# Fitting a helical minibinder to acyl carrier protein

This site on acyl carrier protein mixes nonpolar side chains with acidic and basic ones. Covering nonpolar surface is generally favorable, but stripping water from a charge is costly unless a partner takes its place, and an 89-residue minibinder has to manage both at close quarters.

Target sequence: MREKLLEIVNTVLENNNKNTINNIQDDMNLREDLNLDSLDLAELTVRIEKEFNTDIFEDSIVTTIGEILKKIEKKNGE

Starting binder: SNEAERKRREFIRQVKIIARTLIKLLKAEGKADHITDKLIQQIENAVENAVNAYLDEYGEDPSLSDDQKVASVAQIAADVVLEMIAENQ

Modelled complex:
């Protein structure tokens, strides 16, 4: 799960001409630490939904990697 | 082909998620207050139309990867959302 999420984040970053990252940490802020803007976050949402069947912004605004992981884990209980 | 039509439906589903997500993010930023459900539906229709036009031209372009097409439709969706929100303030 964490390894695939890292791959997805780096895909979004590369597609938008931004620096990729070597690892993810739960307290990383999507905007401030990962440099993802609203367009990037919309793309991230679609790629996470495709991979994990989870719409991370469906019910609330998420701001950190840890919040993303928590939503994926909750959905994975299906 | 059936494959091309399946991919088009998938892209349309994806851009609807993108549009709704971006509207949510803009509302949280105070940039989309007072957007009605009617305007949201108009935005989704406009996004779908713009993405269909893109896919009519580039959807079967073998030089573009699926990742590149996802990034392109995401940008198209965002541009439509931002433009329509600005025009309908």
């Amino acid at each position: 799960m964490r390894e695939k999420l890292l791959e997805i984040v780096n895909t979004v970053l590369e597609n938008n001409n931004k620096n990729t990252i070597n690892n993810i940490q739960d307290d990383m802020n999507l905007r401030e630490d990962l440099n993802l803007d609203s367009l990037d976050l919309a793309e991230l949402t679609v790629r996470i939904e495709k991979e994990f069947n989870t719409d991370i912004f469906e019910d609330s605004i998420v701001t950190t990697i840890g919040e993303i992981l928590k939503k994926i884990e909750k959905k994975n209980g299906e | 082909s059936n494959e091309a039509e399946r991919k088009r439906r998938e892209f349309i589903r994806q851009v609807k998620i993108i549009a709704r997500t971006l509207i949510k993010l803009l509302k949280a930023e105070g940039k989309a207050d007072h957007i009605t459900d009617k305007l949201i539906q108009q935005i989704e229709n406009a996004v779908e139309n713009a993405v269909n036009a893109y896919l009519d031209e580039y959807g079967e372009d073998p030089s573009l990867s699926d990742d590149q097409k996802v990034a392109s439709v995401a940008q198209i969706a965002a541009d439509v959302v931002l433009e329509m929100i600005a025009e309908n303030q």

The structures and binding effects described here all come from computation, and none has been measured.

The binder meets the site with helices 1 and 3. Target residues are always labelled as such, and all others belong to the binder. Each design is built on the best design so far, and its swaps carry forward only if it improves on that parent.

## Helix 1 and the facing side of helix 3

Predicted binding by the K24M and A74M variant resembles that of the starting binder. On helix 1, K24 hydrogen bonds to the backbone of target F57 and E58, whereas methionine lies against target F57 and I61. On helix 3, M74 reaches target E43, which alanine only grazes. Elsewhere, R20 gains a salt bridge to target D55 and L22 meets target L39, but D67 loses its bridge to target R47. These gains and losses may cancel.

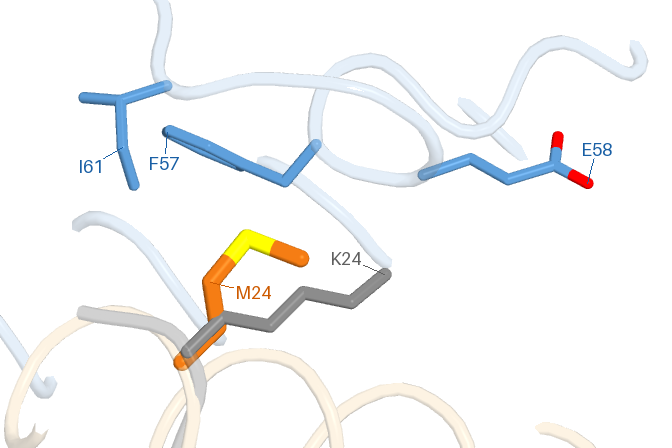
K24M beside target F57, E58 and I61, with the old side chain gray, the new one orange and target residues blue. Throughout, dashed lines are the polar contacts of just the one model drawn; the description keeps to bonds found in a majority of the models.

With L25Q and A74V, the modelled interface is far worse than at the start. L25, on helix 1, normally nestles among target S38, L41 and F57, and burying a polar amide there could be costly. However, this design cannot be placed reliably on the target, so neither swap can be singled out.

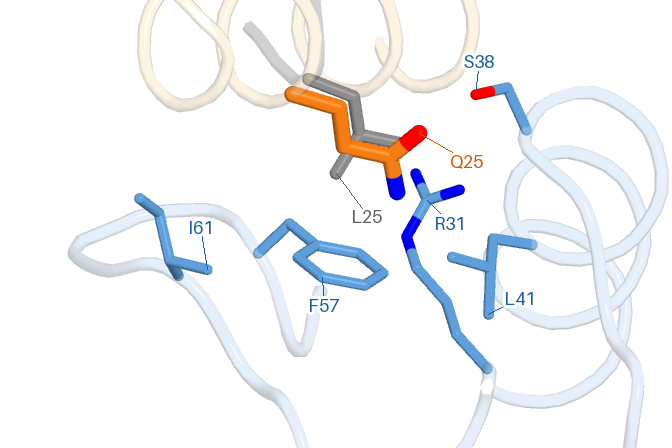
L25Q with target R31, S38, L41, F57 and I61.

Combining K24V and A71L seems to hurt predicted binding. Valine cannot make lysine's side-chain hydrogen bonds and only brushes target I61. On helix 3, L71 touches target N15 just as alanine does, while A78 loses target L39. The missing hydrogen bonds may matter more when little packing replaces them, though L71 could also be responsible.

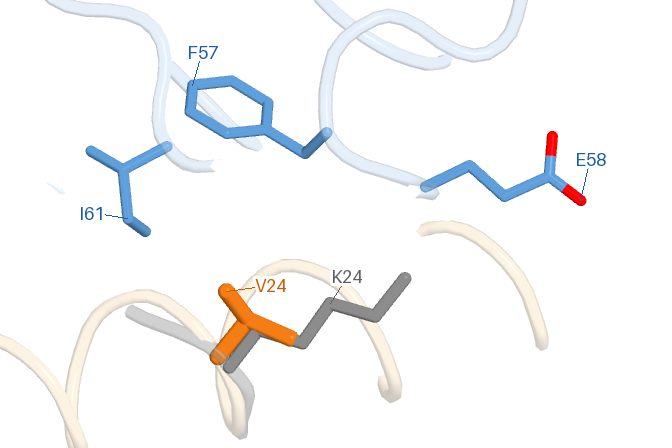
K24V near target F57, E58 and I61.

Binding by the A78L variant is predicted to trail that of the starting binder. Both side chains rest on target L39 from helix 3, and K24 adds a contact with target E58. The contacts do not explain the decline.

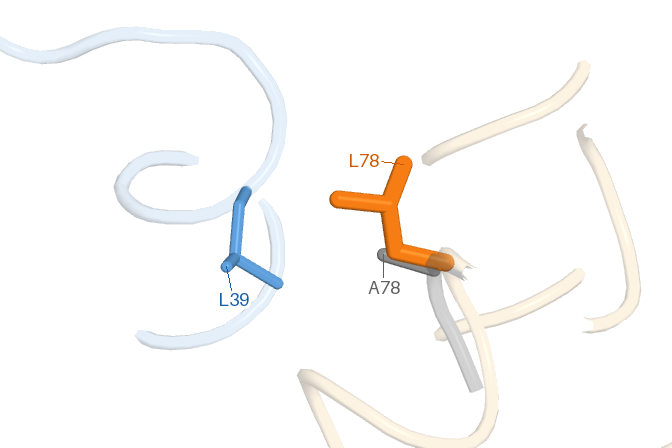
A78L beside target L39.

## Around target E49 and R47

The computed interface for R13E with I17R is worse than the starting one. These helix 1 swaps move the salt bridge with target E49 from position 13 to position 17, leaving E13 without a lasting partner. Preserving a charge pair may not be enough when it costs a nonpolar side chain and brings another acid near an acidic surface.

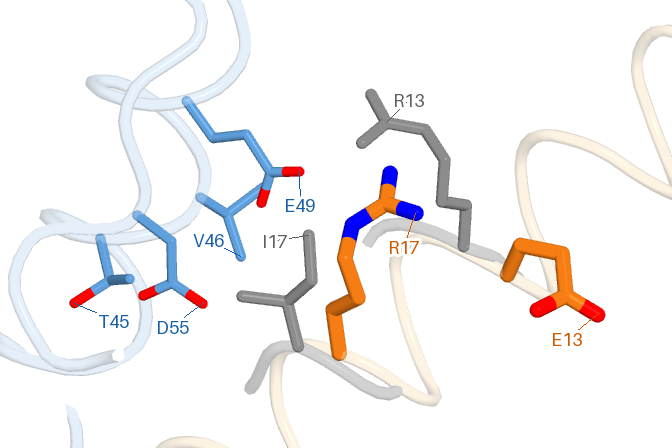
R13E and I17R with target T45, V46, E49 and D55.

The D67E swap seems to do little for predicted binding. The longer acid on helix 3 keeps the salt bridge to target R47 but loses a backbone hydrogen bond to it, while K24 picks up target I61. Either acid appears acceptable, and the starting binder remains the best design so far.

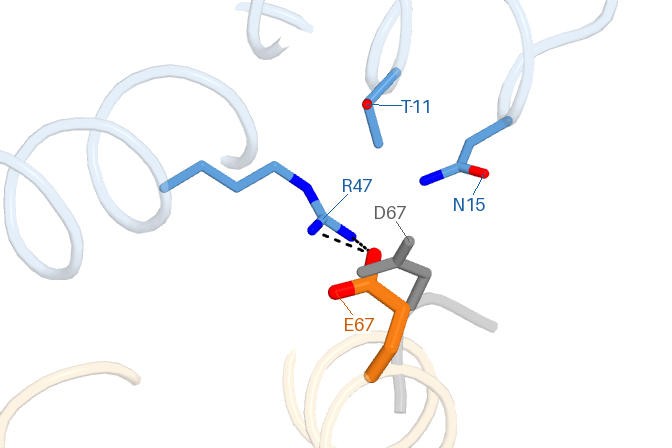
D67E with target T11, N15 and R47.

Predicted binding by the I17L and A74I variant surpasses that of the starting binder. I17 leans only on target E49, but leucine, which branches farther from the backbone, also reaches target T45 and V46. I74 settles against target E43, a reminder that charged side chains have carbon stems to pack against. K24 adds target I61, and D67 loses its salt bridge. Broader packing plausibly explains the gain, although the credit cannot be divided. Both swaps carry forward.

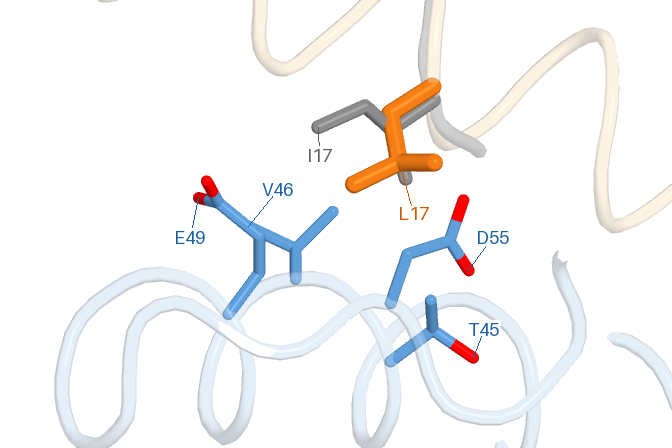
I17L with target T45, V46, E49 and D55.

## Along the contact face of helix 1

For T21R, the modelled interface is far worse than that of the best design so far. Threonine fits among target A42, T45 and F57, while the arginine design has no dependable bound arrangement. A long, charged side chain probably overfills this space.

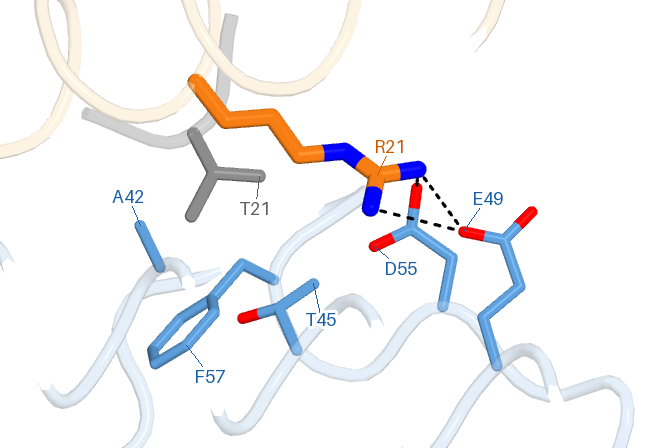
T21R with target A42, T45, E49, D55 and F57.

The E29Y swap seems to hurt predicted binding badly. Glutamate forms a salt bridge with target R31 and a hydrogen bond with target S38. Tyrosine lies against target R31 and hydrogen bonds to it, and L22 gains target A42, but these contacts apparently cannot replace the charge pair and the bond to serine.

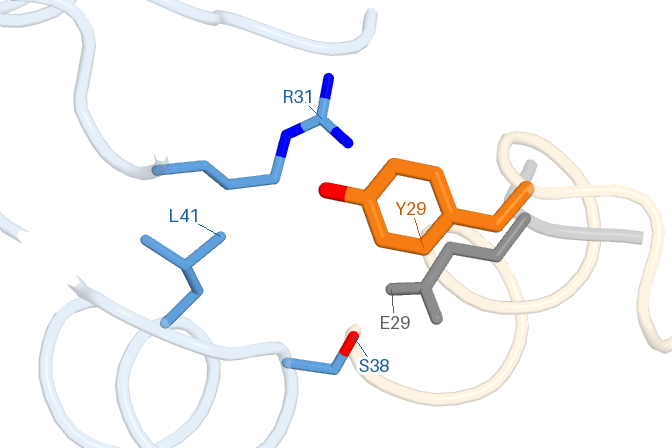
E29Y with target R31, S38 and L41.

Binding by the L17V variant is expected to fall far behind that of the best design so far. Where leucine spans target T45, V46 and E49, valine only skims target T45 and D55. K24 also loses target I61, and A78 loses target L39. Valine is just one carbon smaller, so this lone swap suggests that reach matters here as well as nonpolar character.

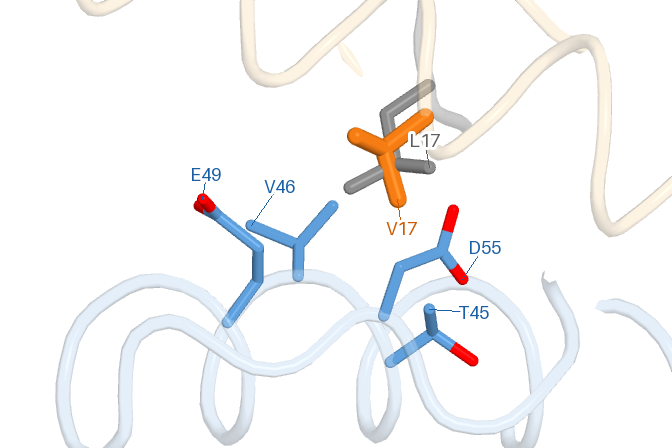
L17V with target T45, V46, E49 and D55.

## The rim and center of the interface

With D67W, the computed interface is much poorer than that of the best design so far. D67 has no persistent target contact in this parent, whereas tryptophan lies against target R47, so an added contact accompanies a worse result. Losing a negative charge near that arginine, or accommodating a bulky ring, may be the cost.

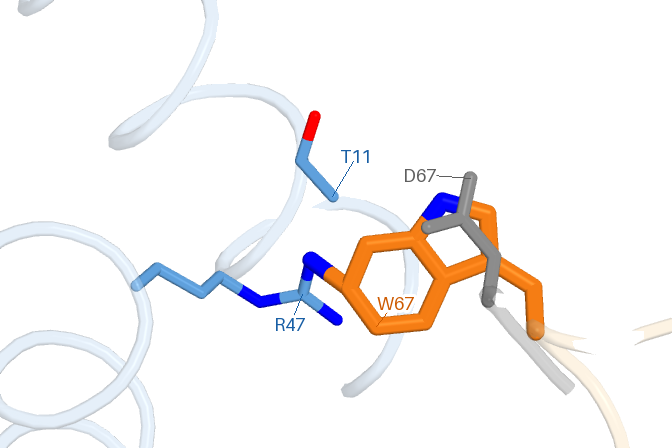
D67W with target T11 and R47.

Together, I18W and E29H seem to weaken predicted binding severely. In the parent, I18 on helix 1 touches target V46, and E29 engages target R31 and S38. The variant has no trustworthy placement from which to read new contacts. Histidine lacks glutamate's negative charge and tryptophan may be too large, but their effects cannot be separated.

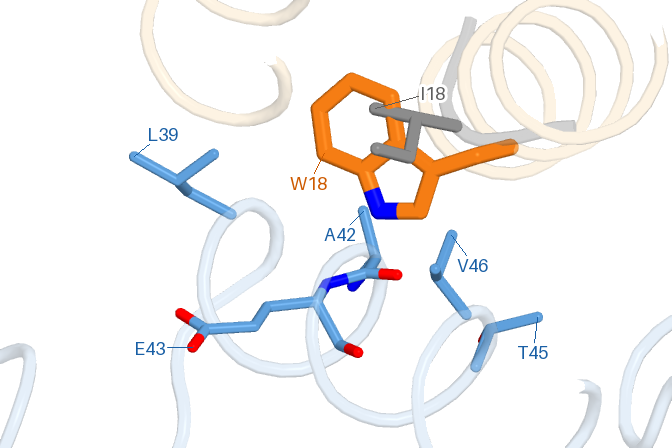
I18W, laid onto the earlier design's pose, with target L39, A42, E43, T45 and V46.

Predicted binding by the R13G variant trails that of the best design so far. The salt bridge to target E49 disappears, as does the contact between K24 and target I61. Glycine also tends to destabilize helices, but both designs that remove R13 decline, which suggests that its charge pair is useful.

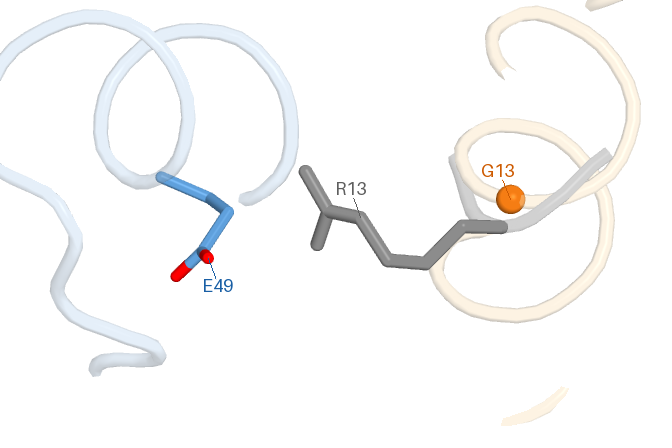
R13G beside target E49.

The modelled interface for E83K is about equal to that of the best design so far. Neither side chain at this helix 3 position holds on to the target, which probably explains why reversing the charge matters so little. E83 stays.

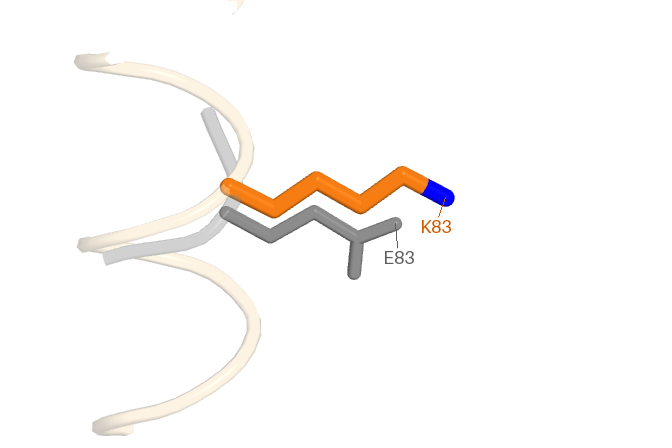
E83K, with no target residue close enough to be drawn.

The I18F swap seems to help predicted binding greatly. In the parent, isoleucine rests only on target V46, while phenylalanine spreads across target A42, E43 and V46. On helix 3, contact with target L39 passes from A78 to L82. The small target alanine plausibly leaves a shallow hollow that a flat ring can fill. The gain belongs to this single swap, and F18 carries forward.

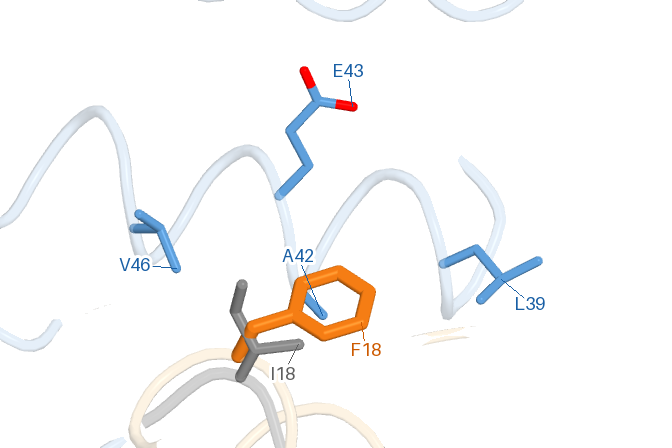
I18F with target L39, A42, E43 and V46.

## The edges near target N15 and I61

Binding by the V70L and A71N variant is predicted to surpass that of the best design so far. A71 has no stable partner in this parent, but asparagine hydrogen bonds to target N15 and R47, and D67 regains its salt bridge to target R47. V70 only grazes that arginine, and L70 makes similarly faint contact with target V46, R47 and K50. The polar network is a plausible explanation, though neither swap is tested alone. Both carry forward.

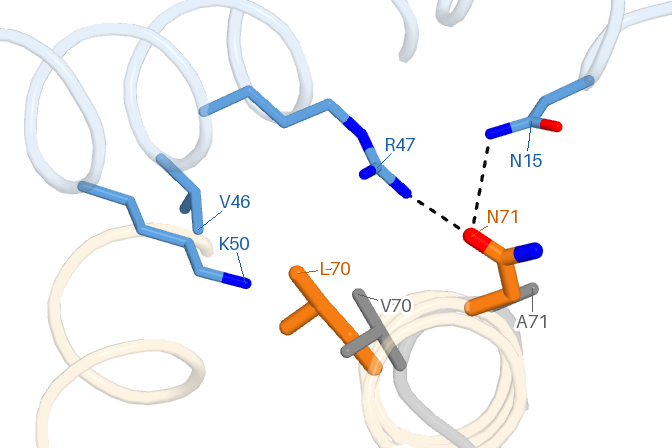
V70L and A71N with target N15, V46, R47 and K50.

For L26R with A28L, the computed interface roughly matches that of the best design so far. On helix 1, position 26 hardly reaches target S38 with either side chain. L28 meets target I61 as alanine does, while K24 loses that contact. The larger side chains find no new partners, and neither is kept.

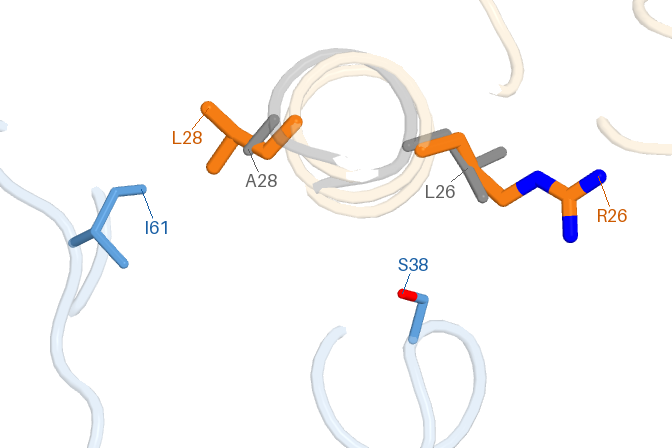
L26R and A28L with target S38 and I61.

## The whole interface

The best design overall carries I17L, I18F, V70L, A71N and A74I. It is predicted to bind far better than the starting binder, and its interface is modelled with confidence.

Final binder: SNEAERKRREFIRQVKLFARTLIKLLKAEGKADHITDKLIQQIENAVENAVNAYLDEYGEDPSLSDDQKLNSVIQIAADVVLEMIAENQ

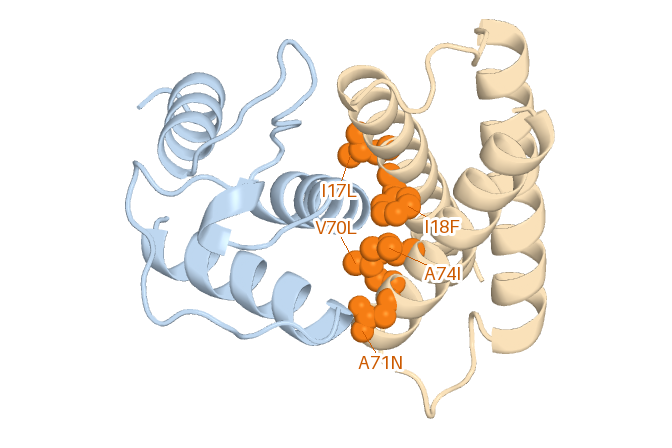
The final complex, with the target pale blue, the binder pale orange and side chains that differ from the start as orange spheres.

The predictions favor a closely fitted, largely nonpolar center on helix 1: leucine at 17 reaching target T45, V46 and E49, phenylalanine at 18 across target A42, E43 and V46, and compact T21 and nonpolar L25 against target F57. Around it they favor complementary polar groups, with R13 pairing with target E49, E29 with target R31, and K24 bonding to the target's loop backbone.

On helix 3, the favored combination has an acid at 67 and asparagine at 71 near target R47, accompanied by L70, with I74 and L82 covering target E43 and L39. The predictions argue against shortening L17, removing the charges at 13 or 29, or adding bulk as arginine at 21, tryptophan at 67 or leucine at 78. Extra size appears to pay only where its shape and chemistry suit the surface opposite.